Mutating a minibinder against an M67 family metallopeptidase

The target is an M67 family metallopeptidase from unclassified Chloroflexota.

Target sequence, possibly a single domain: MNFFIKRAALANIEQLAREGFPYEICGFLGGSVLGQAIELKPTRNISGQPQVEYNIAPEQTLETLLAFEVRGMKLTGVYHSHPRYPARPSQTDIRLADLPGVMYLITSVYENNNGTLDCETRAYRIEKGRAHETKLEVI

Starting binder sequence: MKYIRLVTKNDPELVRLIRRALEQNPSFTKESDNEYSAPISDVSLRFIEDEESDTLYLEIRGPDDEAEKLAEFFIKSLGFEVVEEREVEQ

Structure prediction before any mutation:
């Protein structure tokens, strides 16, 4: 099944990933229904190893989840970036993924020969220690 | 390490919402019915309901900056007030 993301939301994720290079950025995605992302909430990465790892600031997680609850918005995804490595979940990403129905979006950021940064974003459903790529559709 | 104790009026709906948000938060692990920890940031929090005074306490422990940021969220966004703040050992 596909995961649907608003064009503006995907563009924002990729811009944040470029701006944060070479550090991992992270945040949440919200939608009216599961399988959809129409809004993002950027968060701080508080990892001690932010070039290869992300950890979302706990107070921003609480803020986002409560704000979504009050607004009737669903938490539909979590995004983070991979500077200089593929848009595939690491073993750490897989271990930490424990939300049912939530999509994990990973944006690879890599340097071009002309000094610009390009992005590739992929979506994964991660359940019980396994990751399955899901087609990401822009809406 | 810092210990911060917060207080607000005991509101069962507020407690339910906070518990749900913590349990949906991939950064937190439920340690018991009233205790949650975020092991990577090394913070923990504990709810204490005092039915006699209709009061909800929230205890936060962790590294100074992380504990303060978590406390600041509860203070600014949910109306908790600081009752006690002190440096502590592990």
């Amino acid at each position: 099944m596909n995961f649907f993301i608003k064009r503006a939301a995907l563009a924002n994720i990729e811009q944040l990933a470029r701006e944060g290079f070479p550090y991992e950025i992270c945040g949440f995605l919200g939608g009216s229904v599961l399988g959809q992302a129409i809004e993002l909430k950027p968060t701080r990465n508080i990892s001690g190893q932010p070039q290869v790892e992300y950890n979302i600031a706990p107070e921003q997680t609480l803020e986002t989840l409560l704000a979504f609850e009050v607004r009737g918005m669903k938490l539909t995804g979590v995004y983070h970036s991979h500077p200089r490595y593929p848009a595939r979940p690491s073993q750490t990403d897989i271990r930490l993924a424990d939300l049912p129905g939530v999509m994990y979006l990973i944006t690879s950021v890599y340097e071009n020969n002309n000094g610009t940064l390009d992005c590739e974003t992929r979506a994964y459903r991660i359940e019980k220690g396994r990751a399955h790529e899901t087609k990401l559709e822009v809406i | 390490m810092k210990y911060i104790r917060l207080v607000t009026k005991n509101d069962p709906e507020l407690v339910r919402l906070i518990r749900r948000a913590l349990e949906q938060n991939p950064s937190f692990t439920k340690e018991s019915d009233n205790e949650y920890s975020a092991p990577i940031s090394d913070v923990s929090l504990r709810f204490i309901e005092d039915e006699e005074s209709d009061t909800l306490y929230l205890e936060i422990r962790g590294p100074d900056d992380e504990a303060e940021k978590l406390a600041e969220f509860f203070i600014k966004s949910l109306g908790f007030e600081v009752v006690e703040e002190r440096e502590v050992e592990q």

Every structure and binding effect here is computed, and none is measured.

1. Q: S27E alters loop residue Ser27 of the starting binder, our first template, which the model cannot place reliably on the target. How does predicted binding compare? A: It is worse, and the template stays. The candidate is just as hard to place, so there are no dependable contacts to explain the difference.

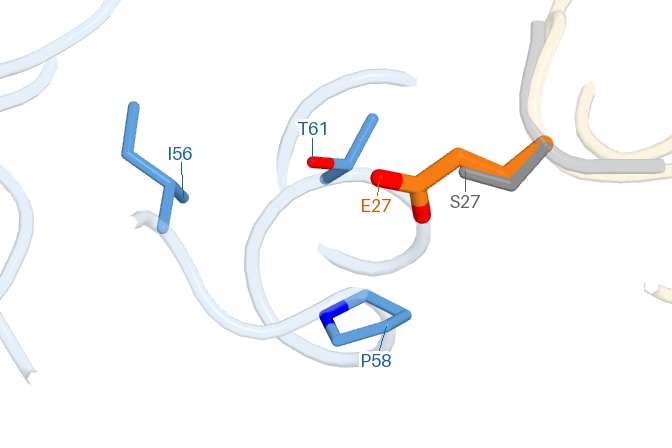
S27E near target Ile56, Pro58 and Thr61, with the old binder laid onto the new pose, the old side chain gray, the new one orange and target residues blue. Only one of the repeated predictions is pictured each time, with dashes for its possible hydrogen bonds; the discussion ignores those that don't recur across predictions.

2. Q: Tell me what N25F does to affinity, given that binder loop residue Asn25 has no reliable contacts. A: It raises predicted affinity, and this candidate becomes the template. The binder now has a credible pose, with Phe25 against target Phe28, Thr61, Leu65 and Leu99. An aromatic ring probably anchors in this largely nonpolar patch as a small polar amide cannot.

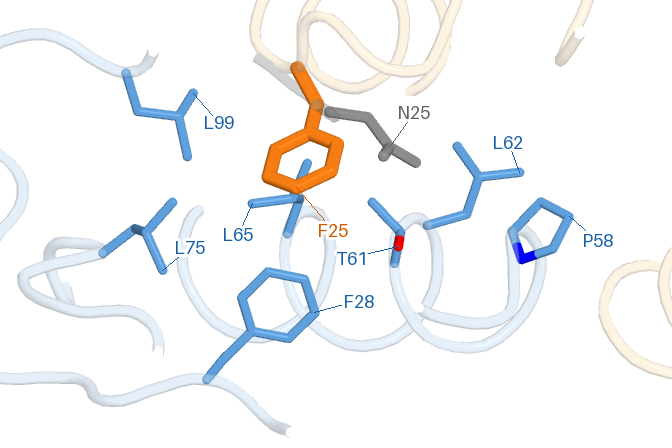
N25F with target Phe28, Pro58, Thr61, Leu62, Leu65, Leu75 and Leu99.

3. Q: Does K69A+F73V+S77L, in the binder's second helix, reduce binding? Lys69 touches target Arg44 and Glu59, Phe73 lies against target Leu62, Glu63 and Leu66, and Ser77 has no steady partner. A: No, predicted binding increases, and all three mutations enter the template. Ala69 meets target Glu59, Val73 meets Glu59 and Glu63, and Leu77 covers Leu66 and Ala67. The pose shifts: binder Leu17 reaches target Val70, binder Gln24 touches Leu65 and hydrogen-bonds to Glu69, and binder Phe25 leaves target Phe28 and Leu99. Removing a positive charge beside Arg44 and adding nonpolar surface may both help, but the credit cannot be divided.

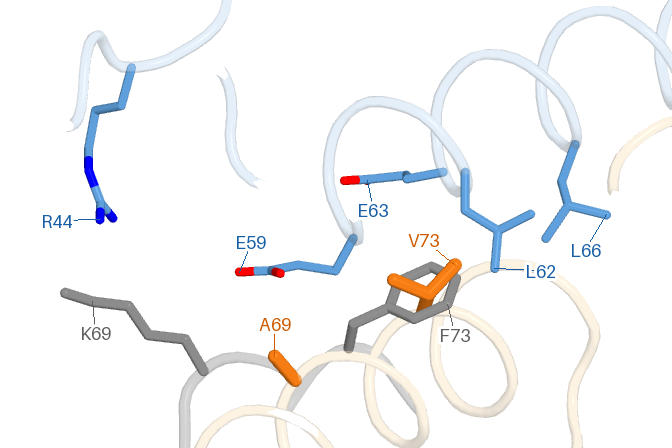
F73V and K69A with target Arg44, Glu59, Leu62, Glu63 and Leu66.

4. Q: Predict the consequence of R20F+L22T+L70A for target engagement. In the binder's first helix, Arg20 forms a salt bridge with target Glu69 and Leu22 touches target Leu62; in the second, Leu70 touches target Glu59. A: Probably far weaker engagement, so we keep the template. The model no longer finds a trustworthy pose. Phenylalanine cannot make the salt bridge, and shortening the leucines may loosen both the interface and the binder's core.

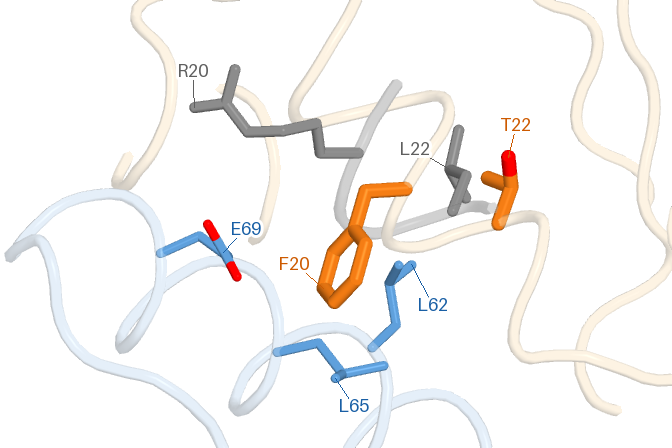
R20F and L22T with target Leu62, Leu65 and Glu69.

5. Q: Does F25Y+L70M+L77S enhance affinity over the template? Binder Phe25 contacts target Pro58, Thr61, Leu62 and Leu65, binder Leu70 contacts Glu59, and binder Leu77 contacts Leu66 and Ala67. A: No, predicted affinity is diminished, and the candidate is dropped. Tyr25 hydrogen-bonds to target Thr61 and trades Leu62 for Leu99, while Met70 keeps Glu59. Ser77 only grazes target Glu63. Lost nonpolar coverage there is a plausible cost, though no mutation is tested alone.

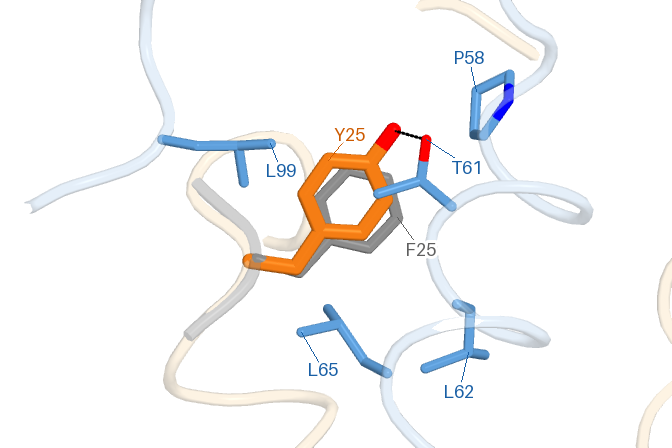
F25Y with target Pro58, Thr61, Leu62, Leu65 and Leu99.

6. Q: I only have budget for candidates that improve binding. Does L17F+L22M qualify? In the binder's first helix, Leu17 rests against target Glu69 and Val70, and Leu22 against Leu62. A: It doesn't; predicted binding falls sharply, and the template stands. The pose becomes uncertain. Both replacements are hydrophobic, so shape is the likelier problem, perhaps a ring too bulky for position 17.

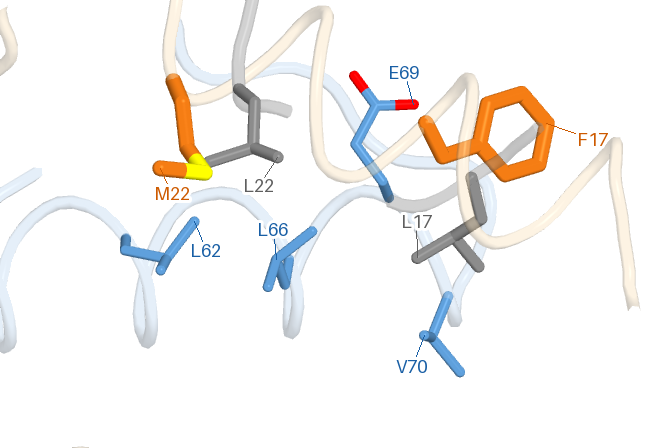
L17F and L22M with target Leu62, Leu66, Glu69 and Val70.

7. Q: Following L78I, how does binding compare with the template's? Leu78, in the binder's second helix, touches target Leu66. A: The candidate is predicted to bind worse and is set aside. Ile78 only brushes Leu66. Isoleucine is the same size as leucine but branches closer to the backbone, which probably costs it the reach this contact needs.

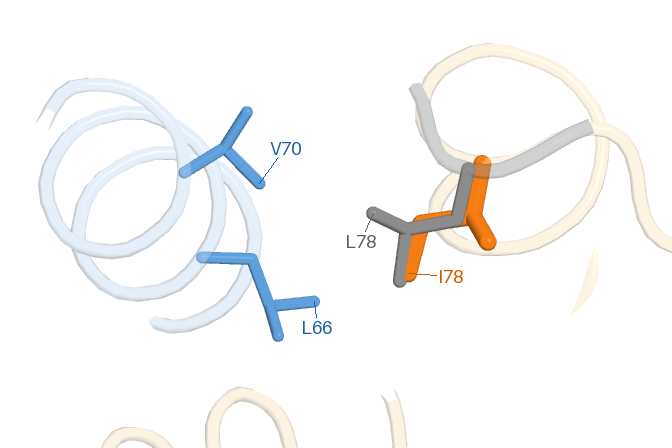
L78I with target Leu66 and Val70.

8. Q: What does A21Y do to affinity? Ala21, in the binder's first helix, sits against target Leu65 and Leu66. A: It lowers predicted affinity greatly, and the template is unchanged. No reliable pose remains. Where a methyl group already touches the target, a tyrosine ring probably has no room.

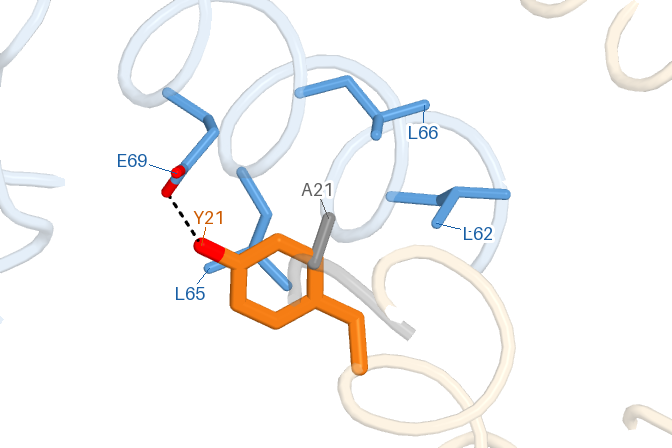
A21Y with target Leu62, Leu65, Leu66 and Glu69.

9. Q: Does S41G reduce binding? Ser41 lies in a binder loop, without steady target contact. A: No, predicted binding increases, giving a new template. Gly41 only skims target Pro58, but neighbouring binder Ile40 now settles against that proline. Glycine may let the loop approach more closely. The gain comes although binder Gln24 loses its hydrogen bond to target Glu69, and binder Phe25 and Pro26 leave target Pro58 and Asp98, respectively.

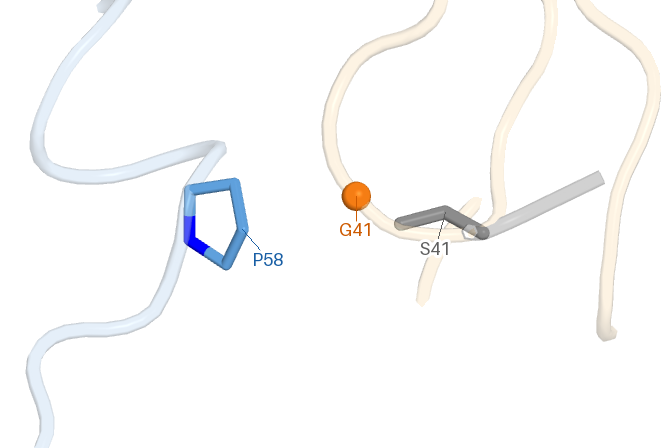
S41G with target Pro58.

10. Q: Predict the consequence of L77A, where binder Leu77 covers target Leu66 and Ala67. A: Probably weaker engagement, so leucine stays. Ala77 scarcely reaches Leu66, and binder Ile40 and Leu70 lose target Pro58 and Glu59. New contacts from binder Phe25 and Pro26 evidently do not compensate. This single mutation suggests that position 77 needs a sizeable nonpolar side chain, consistent with the serine in candidate 5.

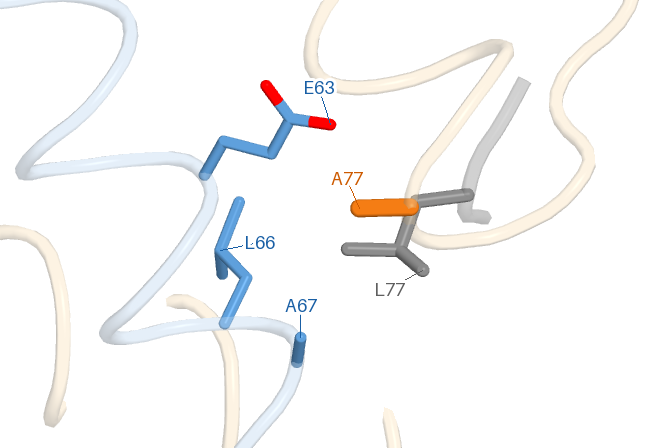
L77A with target Glu63, Leu66 and Ala67.

11. Q: Does L17I+F25N+P26L show enhanced affinity? Binder Leu17 touches target Glu69 and Val70, binder Phe25 touches Thr61, Leu62 and Leu65, and binder Pro26 grazes Asp98. A: No, predicted affinity is greatly diminished, and we keep the template. Ile17 retains its partners and Leu26 meets target Asp98 and Pro100, but Asn25 holds only Leu65. Binder Ile40 and Leu70 also lose target Pro58 and Glu59. Undoing the helpful mutation of candidate 2 is the leading suspect, though removing proline may also loosen the loop.

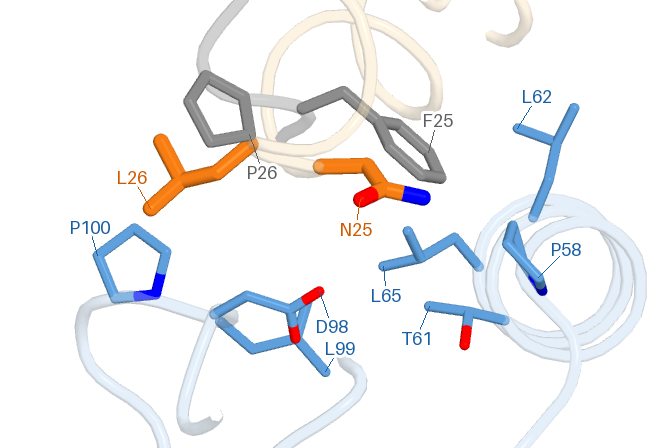
F25N and P26L with target Pro58, Thr61, Leu62, Leu65, Asp98, Leu99 and Pro100.

12. Q: On a budget for improvements only, does A21I+G41M qualify? Binder Ala21 touches target Leu65 and Leu66, and binder Gly41 skims Pro58. A: It doesn't; predicted binding goes down, and the template stays. Ile21 adds target Glu69, and Met41 lies against Pro58 and Glu59. However, binder Leu17, Arg20 and Gln24 lose their hold on target Val70, Glu69 and Leu65, respectively. The extra bulk may prop the first helix away, so a side chain can gain contacts at its neighbours' expense.

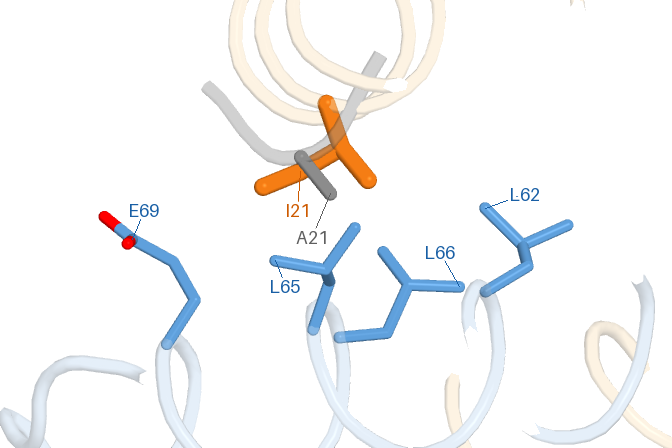
A21I with target Leu62, Leu65, Leu66 and Glu69.

13. Q: How does F25L+L45V+I75E compare with the template? Binder Phe25 contacts target Thr61, Leu62 and Leu65, binder strand residue Leu45 grazes Leu62, and Ile75, in the second helix, has no steady partner. A: It is predicted to bind comparably and is not adopted. Leu25 keeps only target Leu65, and neither Val45 nor Glu75 makes steady contact. Nonpolar character may matter more than aromaticity at position 25, unless the other mutations mask a loss.

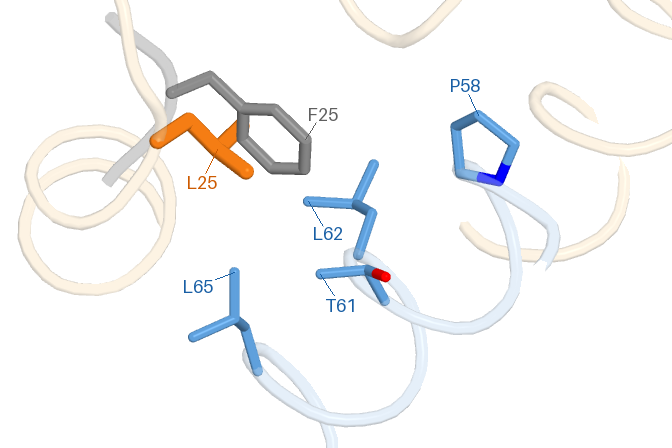
F25L with target Pro58, Thr61, Leu62 and Leu65.

14. Q: Tell me what A21G does to affinity, with binder Ala21 seated against target Leu65 and Leu66. A: It lowers predicted affinity, so alanine stays. Gly21 makes only glancing contact with target Leu62, Leu65 and Leu66, while binder Arg20, Leu70 and Leu78 lose target Glu69, Glu59 and Leu66. The methyl group probably fills a small space, and glycine also tends to destabilize helices.

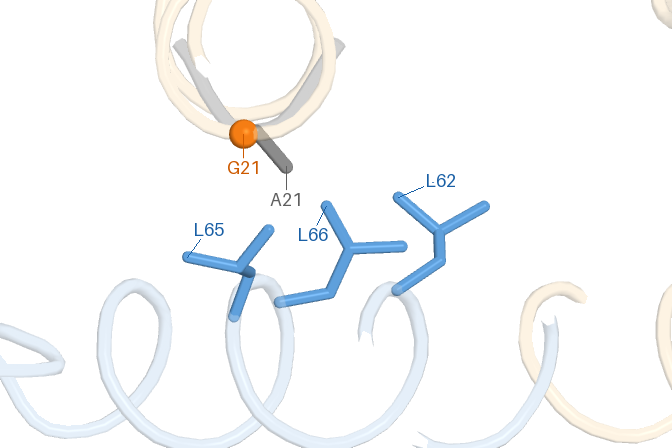
A21G with target Leu62, Leu65 and Leu66.

15. Q: Does L17I alone reduce binding? Binder Leu17 rests against target Glu69 and Val70. A: No, predicted binding increases, and this is the new template. Ile17 has the same partners, and binder Leu22 loses target Leu62, so the contacts do not explain the gain. The result does suggest that the other mutations caused the drop in candidate 11.

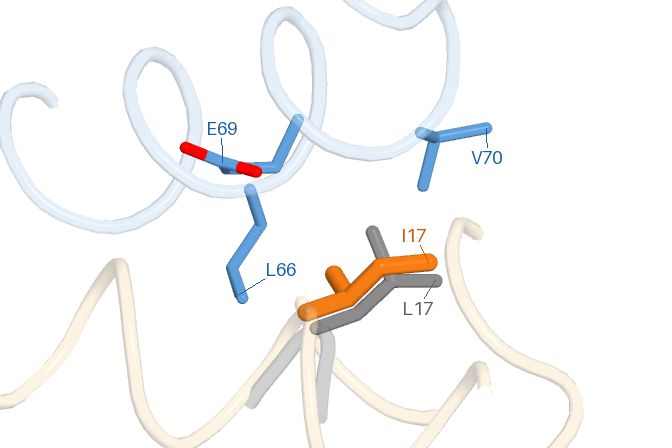
L17I with target Leu66, Glu69 and Val70.

16. Q: Predict the consequence of A21L+I40L. Binder Ala21 touches target Leu65 and Leu66, and binder strand residue Ile40 touches Pro58 and Leu62. A: Probably far weaker engagement, and the template is retained. The model cannot place this candidate with any assurance. Crowding at position 21 would fit the tyrosine and isoleucine results, though I40L may contribute.

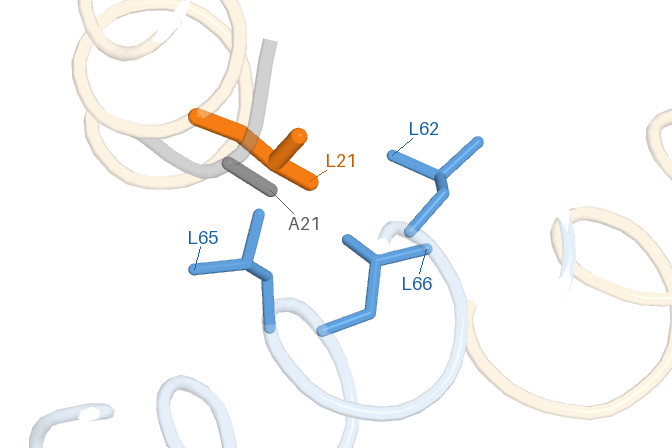
A21L with target Leu62, Leu65 and Leu66.

17. Q: Does K76D+Q90N enhance affinity? Neither Lys76, in the binder's second helix, nor its terminal Gln90 steadily touches the target. A: No, predicted affinity is comparable, and neither mutation is kept. The replacements also stay clear of the target, which probably explains why even a charge reversal passes unnoticed.

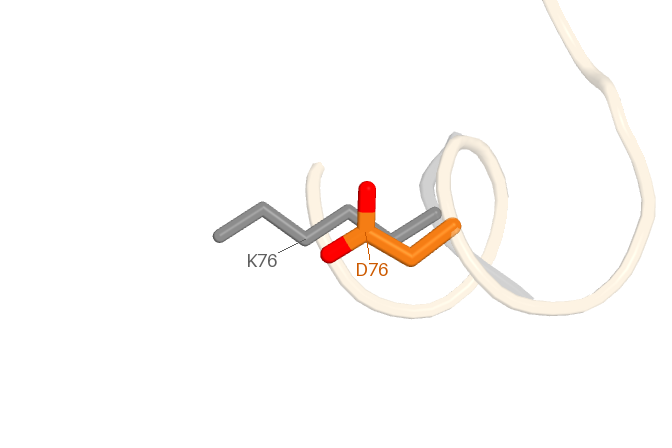
K76D, with no target residue close enough to draw.

18. Q: If I can fund only improvements, does I75E alone qualify? Binder Ile75 has no steady target contact. A: It doesn't; predicted binding is flat, and the template stays. Glu75 finds no partner either, although binder Leu77 slips off target Leu66. As in candidate 13, position 75 seems to lie outside the interface.

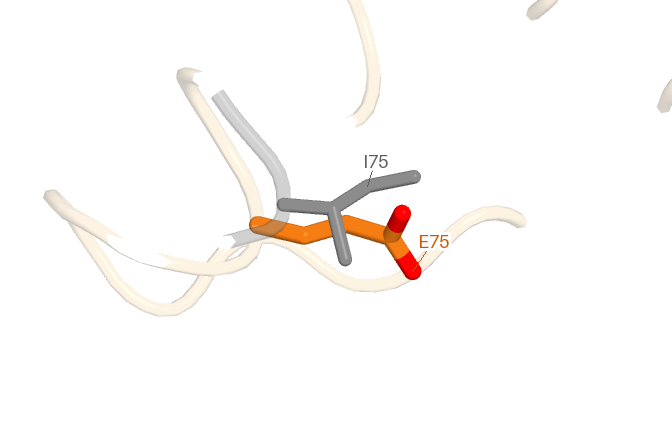
I75E, with no target residue close enough to draw.

19. Q: Following V7T+Q24R, how does binding compare? Val7, in the binder's first strand, has no steady partner, while Gln24, in its first helix, touches target Leu65. A: The candidate is predicted to bind better and becomes the template. Thr7 remains away from the target. Arg24 keeps Leu65 and adds a hydrogen bond to the backbone of target Leu75. Its long chain and hydrogen-donating tip make it the likelier contributor, although it is not tested alone.

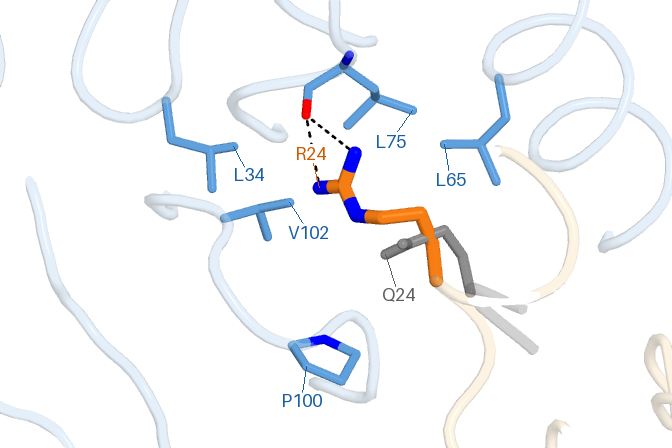
Q24R with target Leu34, Leu65, Leu75, Pro100 and Val102.

That candidate is the overall best. It carries V7T+L17I+Q24R+N25F+S41G+K69A+F73V+S77L, has a confidently modelled interface, and is predicted to bind far better than the starting design.

Final binder sequence: MKYIRLTTKNDPELVRIIRRALERFPSFTKESDNEYSAPIGDVSLRFIEDEESDTLYLEIRGPDDEAEALAEVFIKLLGFEVVEEREVEQ

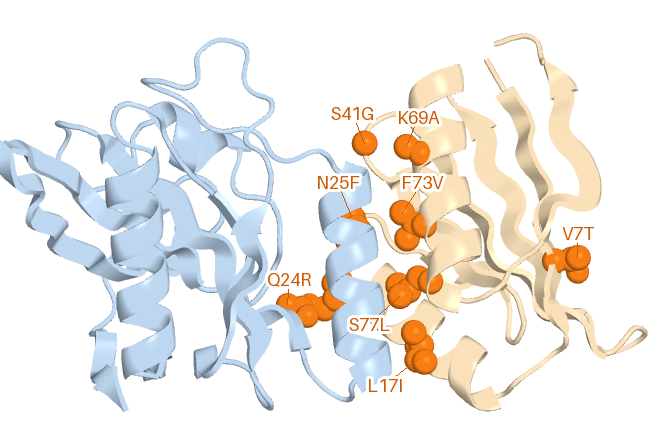
The final complex, with the target pale blue, the binder pale orange and side chains that differ from the start as orange spheres.

What does this target want? The predictions favor close nonpolar coverage of its helix from Pro58 to Val70, especially Leu62, Leu65 and Leu66. On the binder's first helix, they favor isoleucine at 17 against target Glu69 and Val70, and alanine at 21 against Leu65 and Leu66. Binder Arg20 lies along target Glu69, and binder Arg24 reaches the backbone of target Leu75, though neither is assessed alone. Binder position 25 suits a large hydrophobic side chain, with phenylalanine covering target Thr61, Leu62 and Leu65. Glycine is favored at 41, beside binder Ile40, which meets target Pro58 and Leu62.

On the binder's second helix, the predictions favor leucines at 77 and 78 against target Leu66. Binder Leu70 and Phe74, together with the compact Ala69 and Val73, complete the surface along target Glu59, Leu62, Glu63 and Leu66.

The predictions argue against enlarging or removing the side chain at binder position 21, a small polar residue at 25, shortening 77, and isoleucine at 78. More tentatively, they disfavor a ring at 17 and a positive charge at 69, near target Arg44. The mutations tried at binder positions 75, 76 and 90, away from the interface, bring no predicted gain.